Researcher: The target is a DUF3958 domain-containing protein from Carnobacterium: MGQQSRIDELQEQLRNITEDRYQTETDLRKLEQNTNDVQSIFQRVQHLFNEMSETWRKGEMSGQIANLQQETLHQQKGYLHDSEQDYEELQKKKKTLRDKEDELYYQKLTLSRKEQTHGH

The starting minibinder is: MKQLDSIAKILDRTVGIFELLGWFAAAKADGDDGEEPEKAEEFFPEVEELFDLFIKARDRIKKFIDNN

Predicted complex (target, then binder):
């Protein structure tokens, strides 16, 4: 009776942790897709700047275009860095949840073996 | 999410591209030193599309944050 109640509690905790891990895996896929989409947009932005530089090779506009292009490259690098940081944080969360999942599974298994021994 | 702050900066830069092109297109009546400012109008559709794509990316990140 008391051992089965503790097994039921562990099963509920295990279900909750497993659900959280699945959500974290979904969040990782969403983050990766958004990062890829934004990097594709940046590739089109660089192509745009190249076309503008071919259109205005000299003069005041050429200098202004070069300045904007350099700033945009800095922003692209900053975005990628921020995306990598967010990705690393989610990967750490996933590992923590998997470690908790393994621990709860082992506790449940150990109690199930004890119940079988007493029952027989 | 750190991505949201980065996208806000990207949107500000994209507005700056619009402003530069608009300023240069307006200068075409002055007959600048051989530059072709009227070609600035050819870039507006692409800049507008890129701005919309960044807005969509921001909105996806905002939905992601709201769900977490």
């Amino acid at each position: 009776m008391g051992q089965q109640s503790r097994i039921d509690e562990l099963q509920e905790q295990l279900r909750n942790i497993t659900e959280d891990r699945y959500q974290t895996e979904t969040d990782l896929r969403k983050l990766e897709q958004n990062t890829n989409d934004v990097q594709s947009i940046f590739q089109r932005v660089q192509h745009l700047f190249n076309e503008m530089s071919e259109t205005w090779r000299k003069g005041e506009m050429s200098g202004q275009i070069a300045n904007l292009q350099q700033e945009t490259l800095h922003q692209q690098k900053g975005y990628l860095h921020d995306s990598e940081q967010d990705y690393e944080e989610l990967q750490k969360k996933k590992k923590t949840l998997r470690d908790k999942e393994d621990e709860l599974y082992y506790q449940k298994l150990t109690l199930s073996r004890k119940e079988q021994t007493h029952g027989h | 999410m750190k991505q949201l702050d980065s996208i806000a900066k990207i949107l500000d830069r994209t507005v700056g591209i619009f402003e530069l092109l608009g300023w240069f297109a307006a200068a075409k009546a002055d007959g600048d030193d051989g530059e072709e400012p009227e070609k600035a109008e050819e870039f507006f559709p692409e800049v507008e599309e890129l701005f919309d794509l960044f807005i969509k990316a921001r909105d996806r990140i905002k939905k992601f944050i709201d769900n977490n």

All structures and outcomes here are computed predictions, not measurements, and real binding may differ.

Does I7W+E35Q strengthen binding to the target?

Modeller: No, predicted binding stays about the same. Binder I7, in the first helix, rests against target Y79. Tryptophan keeps that contact, reaches target L31, D82 and S83, and hydrogen-bonds to D86, though some contacts elsewhere disappear. Binder loop residue 35 only grazes the target in either form. The starting design remains our template.

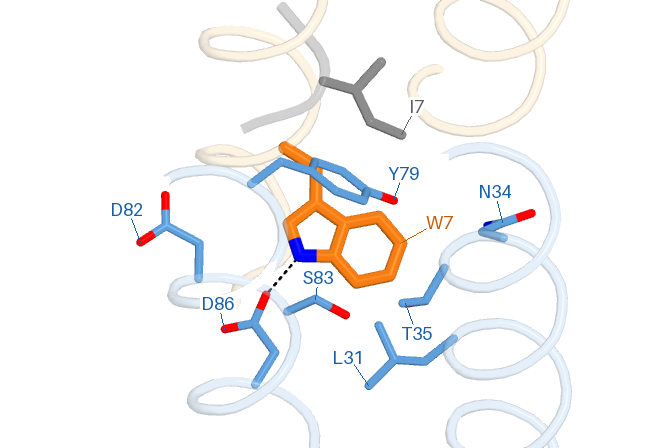
I7W near target L31, Y79 and D86, with the old binder overlaid on the new pose, the old side chain gray, the new one orange and target residues blue. Only one of the repeated predictions is pictured each time, with dashes for its possible hydrogen bonds; only those that persist from model to model count as bonds in the text.

Researcher: Does F43Y cost us anything in binding?

Modeller: Yes, a great deal of predicted binding is lost. Binder F43, in the second helix, nestles among target L48, E51, M52, T55 and W56. Tyrosine retains only W56, and the pose shifts. The added hydroxyl probably fits poorly in this largely nonpolar site.

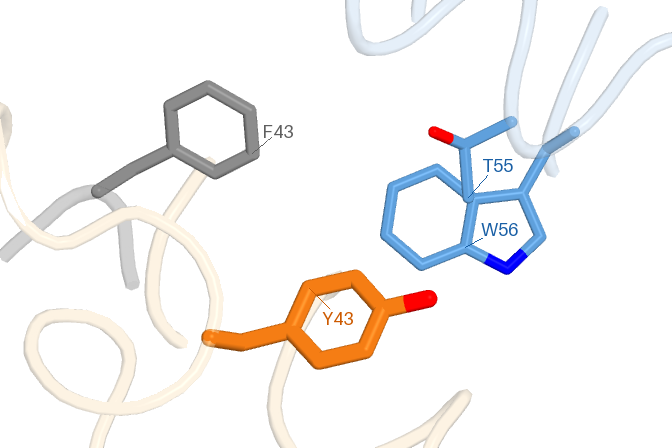
F43Y with target T55 and W56, overlaid in the new pose.

Researcher: Claim: the I10M mutant binds better than the template. Agree or disagree?

Modeller: Disagree; it is predicted to be about equal. Binder I10, in the first helix, touches target F42 and Y79. Methionine keeps F42 but trades Y79 for T72 and Q75, apparently an even exchange.

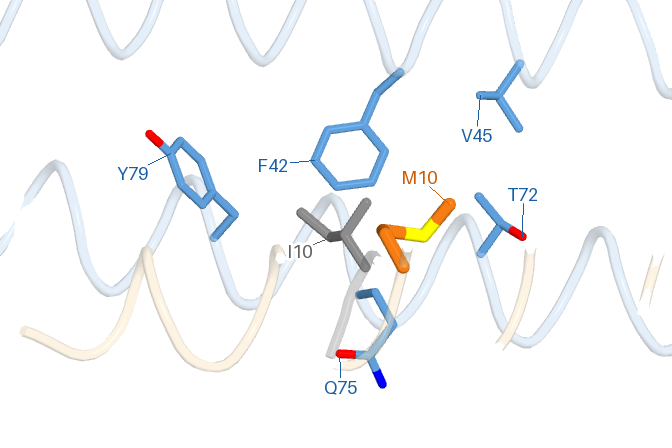
I10M among target F42, T72, Q75 and Y79.

Researcher: Which direction does affinity move with L50D?

Modeller: Sharply downward, in the prediction. Binder L50, in the second helix, lies against target R44 and V45. The mutant cannot be placed reliably, so its contacts are unknown. Burying a charge is probably too costly here, even with an arginine nearby.

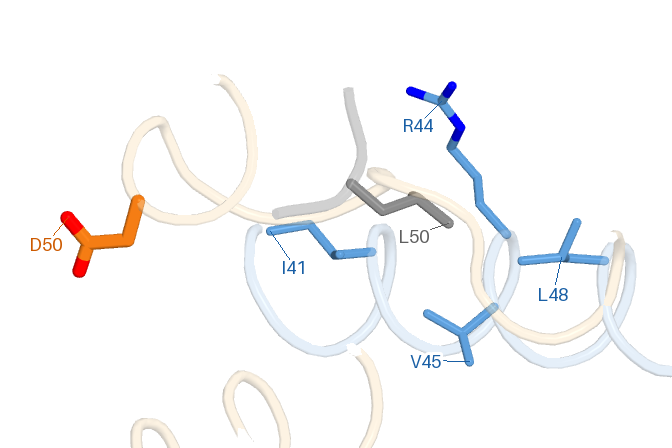
L50D laid onto the template's pose, beside target I41, R44, V45 and L48.

Researcher: Does F64I strengthen binding?

Modeller: Yes, it strengthens predicted binding. Binder F64, late in the second helix, meets target D27 and K30. Isoleucine keeps both and adds L31, so the smaller, branched side chain may sit more snugly. Binder N68 also gains a hydrogen bond to target D27 and contact with L90, while the binder's A57 backbone bonds to target N34. This mutant becomes the template.

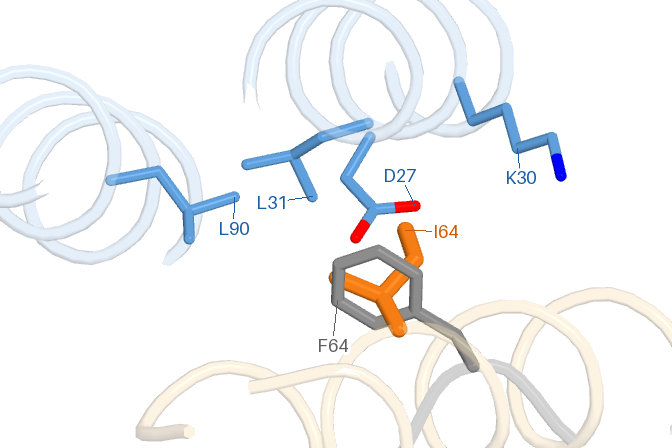
F64I beside target D27, K30, L31 and L90.

Researcher: Does L53M+N68L cost us anything?

Modeller: Yes, binding is predicted to weaken. Binder position 53, in the second helix, contacts target I41 either way. The binder's terminal N68 hydrogen-bonds to target D27 and K93 and touches L90, whereas leucine merely brushes L90. Losing those polar bonds is a plausible cause, though neither substitution is tested alone.

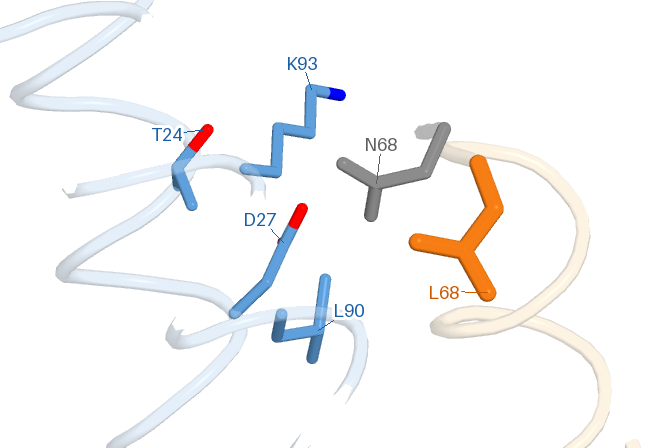
N68L near target D27, L90 and K93.

Researcher: Claim: E46L+L53F makes a better binder than the template. Agree or disagree?

Modeller: Disagree; the two are modelled as about equal. Leucine at binder position 46, in the second helix, keeps target L48 but gives up the salt bridge to R44. Phenylalanine at 53 extends from target I41 to D37 and V38. Gain and loss may cancel, or both may matter little.

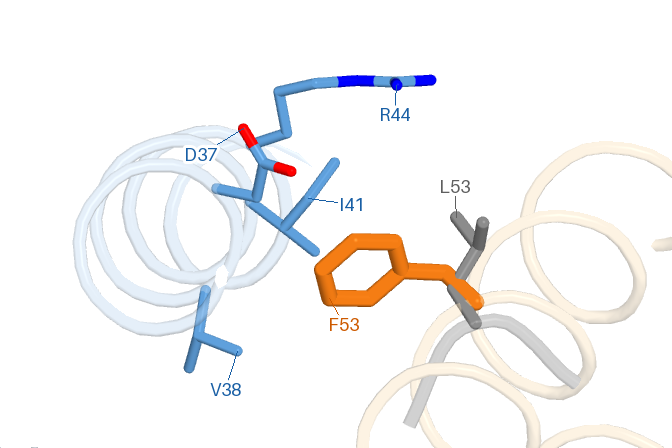
L53F beside target D37, V38 and I41.

Researcher: Which way does affinity move with E35D?

Modeller: Nowhere; predicted affinity stays put. Binder E35 leans on target W56, while the shorter aspartate makes a backbone hydrogen bond with it. The loop seems to accept either arrangement.

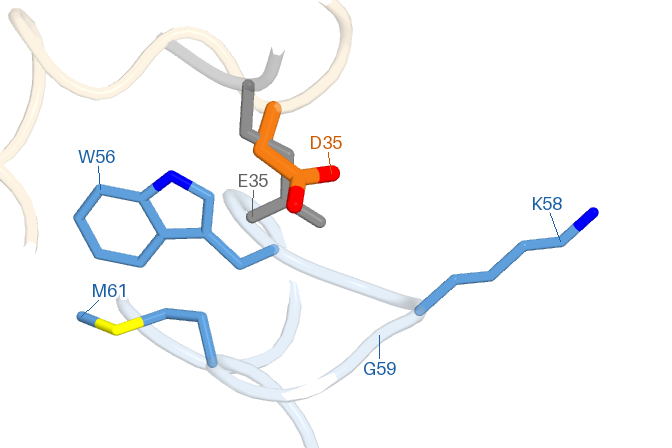
E35D near target W56, K58 and G59.

Researcher: Does I17A+L50F strengthen binding?

Modeller: No, predicted binding gets much weaker. Binder I17, in the first helix, contacts target F49, M52 and L68; alanine scarcely reaches L68. Phenylalanine at binder position 50 leaves target R44 and V45 for L48, E51 and M52, and binder E46 loses its salt bridge. A cavity at 17, excess bulk at 50, or both could be responsible.

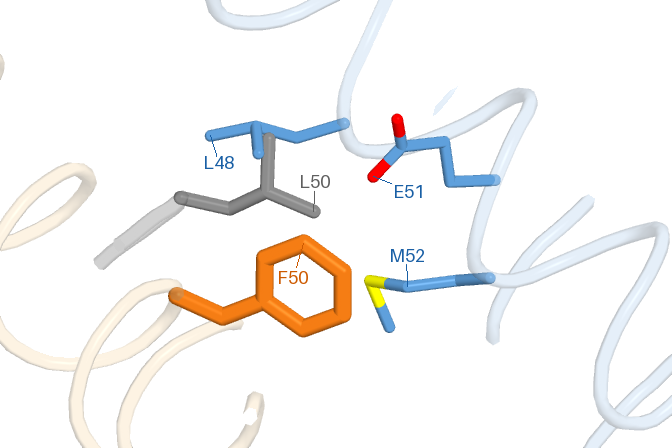
L50F with target L48, E51 and M52, overlaid in the new pose.

Researcher: Does E46M cost us any binding?

Modeller: No cost; predicted binding holds. Methionine preserves the contact with target L48 but cannot form glutamate's salt bridge to R44. That bridge looks dispensable, perhaps because water competes for exposed charges. The template still carries only F64I.

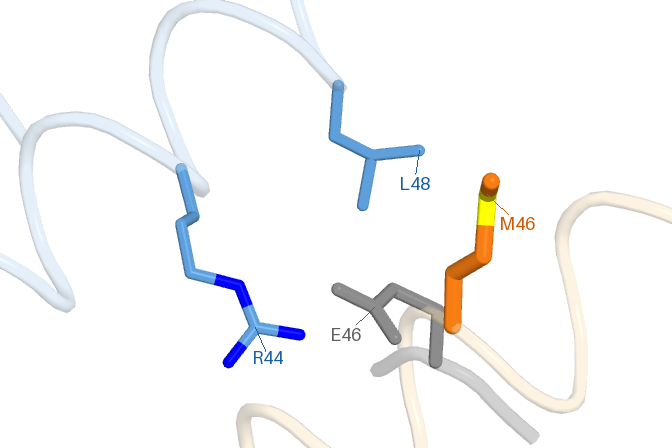
E46M beside target R44 and L48.

Researcher: Claim: the L21N mutant binds better than the template. Agree or disagree?

Modeller: Disagree; it is predicted to bind far worse. Binder L21, in the first helix, sits against target M52 and W56. Asparagine finds no lasting contact, and the binder shifts. This patch probably needs a hydrophobic partner, which a small polar amide cannot supply.

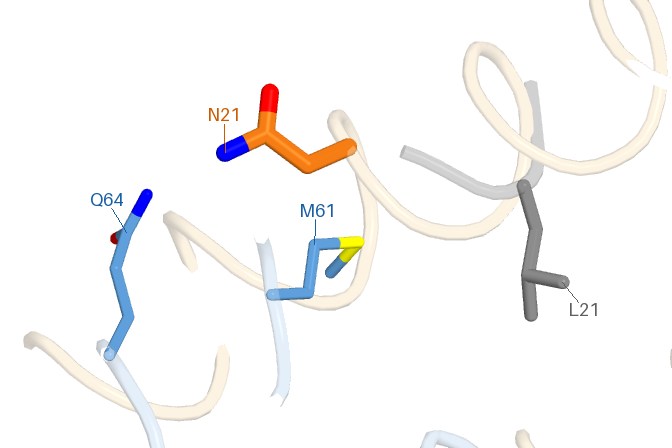
L21N with target M61 and Q64, overlaid in the new pose.

Researcher: Which direction does affinity take with Q3P?

Modeller: Neither; it is expected to stay about level. Binder Q3 hydrogen-bonds to target Y79, touches D82 and S83, and has a backbone bond with D86. Proline only skims target D86 and E89. Binder L4 picks up target L31 and D86, which may compensate, and proline is often tolerated in a helix's first turn.

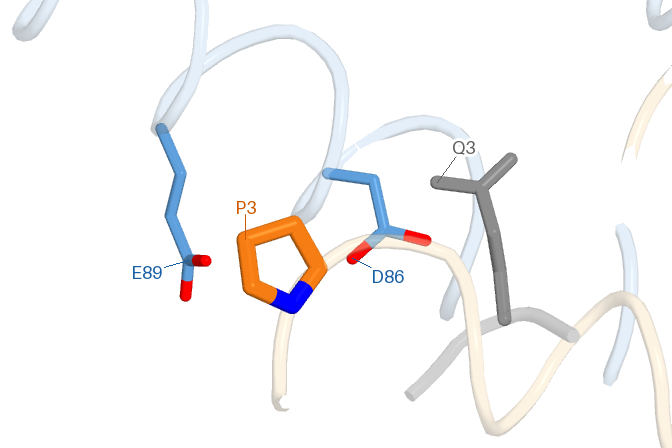
Q3P with target D86 and E89, overlaid in the new pose.

Researcher: Does E35I+E49S strengthen binding?

Modeller: No, computed binding is about the same. Isoleucine in the binder's loop keeps target W56 and adds T55. In the second helix, serine replaces binder E49's salt bridge to target R44 with a hydrogen bond, again suggesting that an individual charge pair there is not essential.

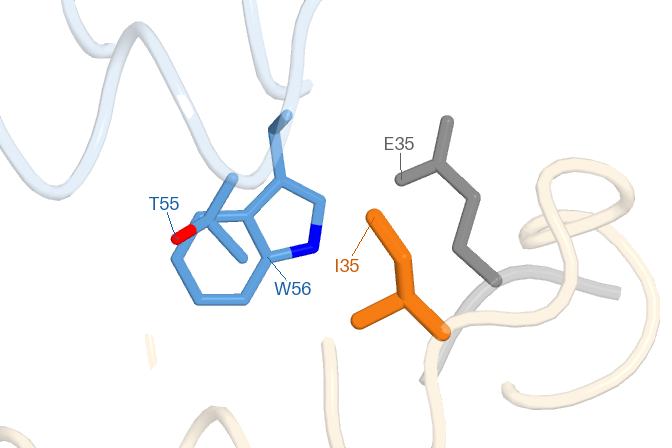
E35I with target T55 and W56, overlaid in the new pose.

Researcher: Does M1L+L50I cost us anything?

Modeller: No, binding is predicted to hold. Leucine at the binder's first position keeps target D86 but drops L90. Isoleucine at 50 meets target R44 and V45 just as leucine does. Alongside the aspartate and phenylalanine mutants, this suggests that a medium-sized aliphatic side chain suits the site.

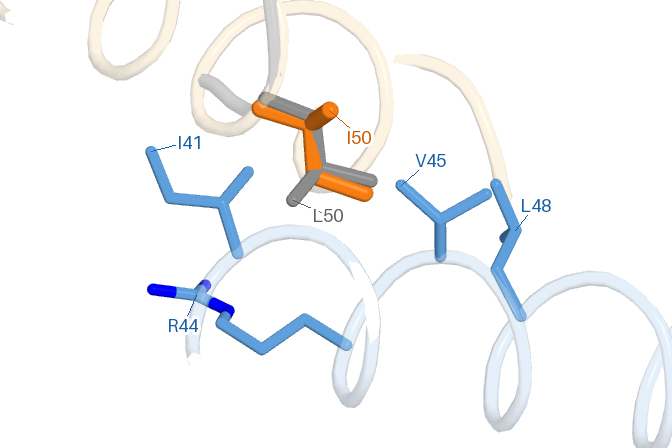
L50I among target I41, R44, V45 and L48.

Researcher: Claim: L20V+R60S improves on the template. Agree or disagree?

Modeller: Disagree; predicted binding is worse. Binder L20, in the first helix, spans target M61, Q64 and L68, but the shorter valine reaches only L68. Serine at binder position 60, in the second helix, loses the salt bridge to target D37 and just grazes N34. Either loss could contribute.

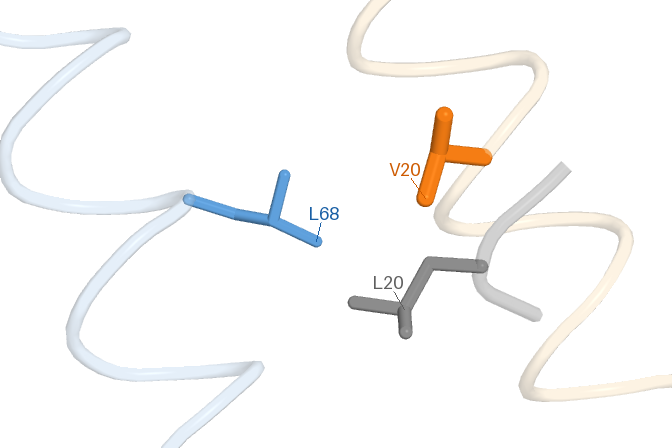
L20V with target L68, overlaid in the new pose.

Researcher: Which direction does affinity move with Q3T+R13L?

Modeller: Upward, by prediction. Threonine at binder position 3 stays against target Y79, D82 and S83 and keeps the backbone bond with D86, exchanging a hydrogen bond to Y79 for one to D86. Further along that helix, leucine at 13 gives up arginine's salt bridge to target E71 but lies against both E71 and T72. A better-seated helix start or added nonpolar contact could explain the gain, and the credit cannot be divided. Both substitutions join the template.

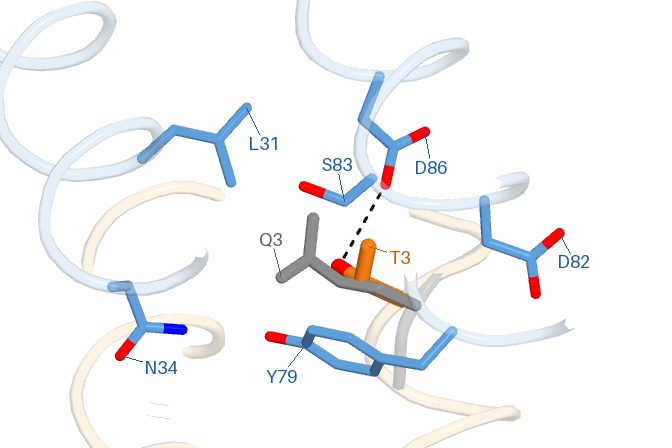
Q3T beside target Y79, D82, S83 and D86.

Researcher: Does E36R+R60A strengthen binding?

Modeller: No, predicted binding stays about the same. Binder loop residue 36 goes from brushing target W56 to a backbone hydrogen bond with it. Alanine at 60 loses arginine's bonds to target N34 and D37, while binder A57 and I61 take up contact with N34. This hints that L20V drives the loss in L20V+R60S, although the templates and substitutions differ. Neither change is kept.

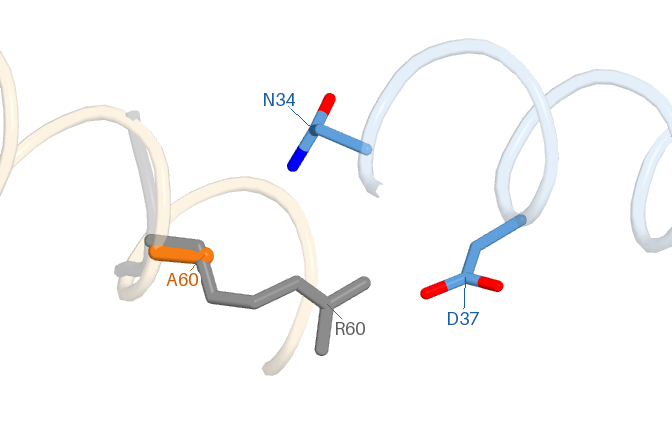
R60A beside target N34 and D37.

Researcher: Which design is best overall?

Modeller: The one carrying Q3T+R13L+F64I, predicted to bind far better than the start, with a confidently modelled interface: MKTLDSIAKILDLTVGIFELLGWFAAAKADGDDGEEPEKAEEFFPEVEELFDLFIKARDRIKKIIDNN

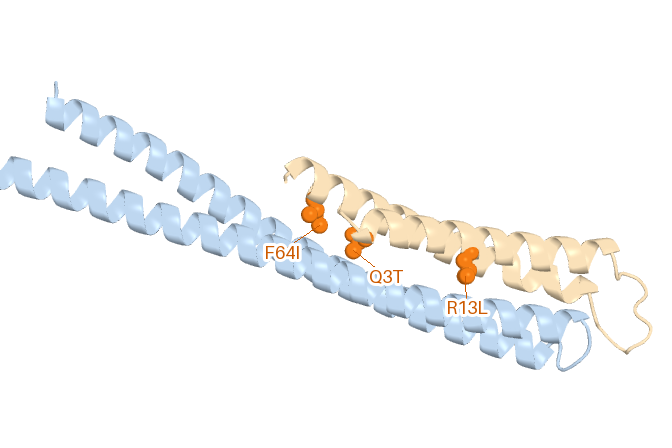
The final complex, with the target pale blue, the binder pale orange and side chains that differ from the start as orange spheres.

Researcher: What does this target want from a binder?

Modeller: The predictions favor a hydrophobic face across both binder helices. The clearest requirements are binder L21 and F43 against target M52 and W56, and leucine or isoleucine at binder position 50 against target R44 and V45. Binder I17 and L20 also seem worth keeping at full size, though that evidence comes from paired substitutions.

Toward the binder's ends, the predictions favor isoleucine at 64 beside target L31, and probably asparagine at 68 to bond with target D27 and K93. They also favor binder T3 together with L13, facing target D86 and T72 respectively. Binder positions 7, 10, 35, 46 and 49 tolerate the replacements tried, and extra contacts alone do not ensure a predicted gain.

They argue against adding polarity or charge at binder positions 21, 43 and 50, even a single hydroxyl on F43, and, more tentatively, against shrinking 17 or 20 or putting an aromatic ring at 50.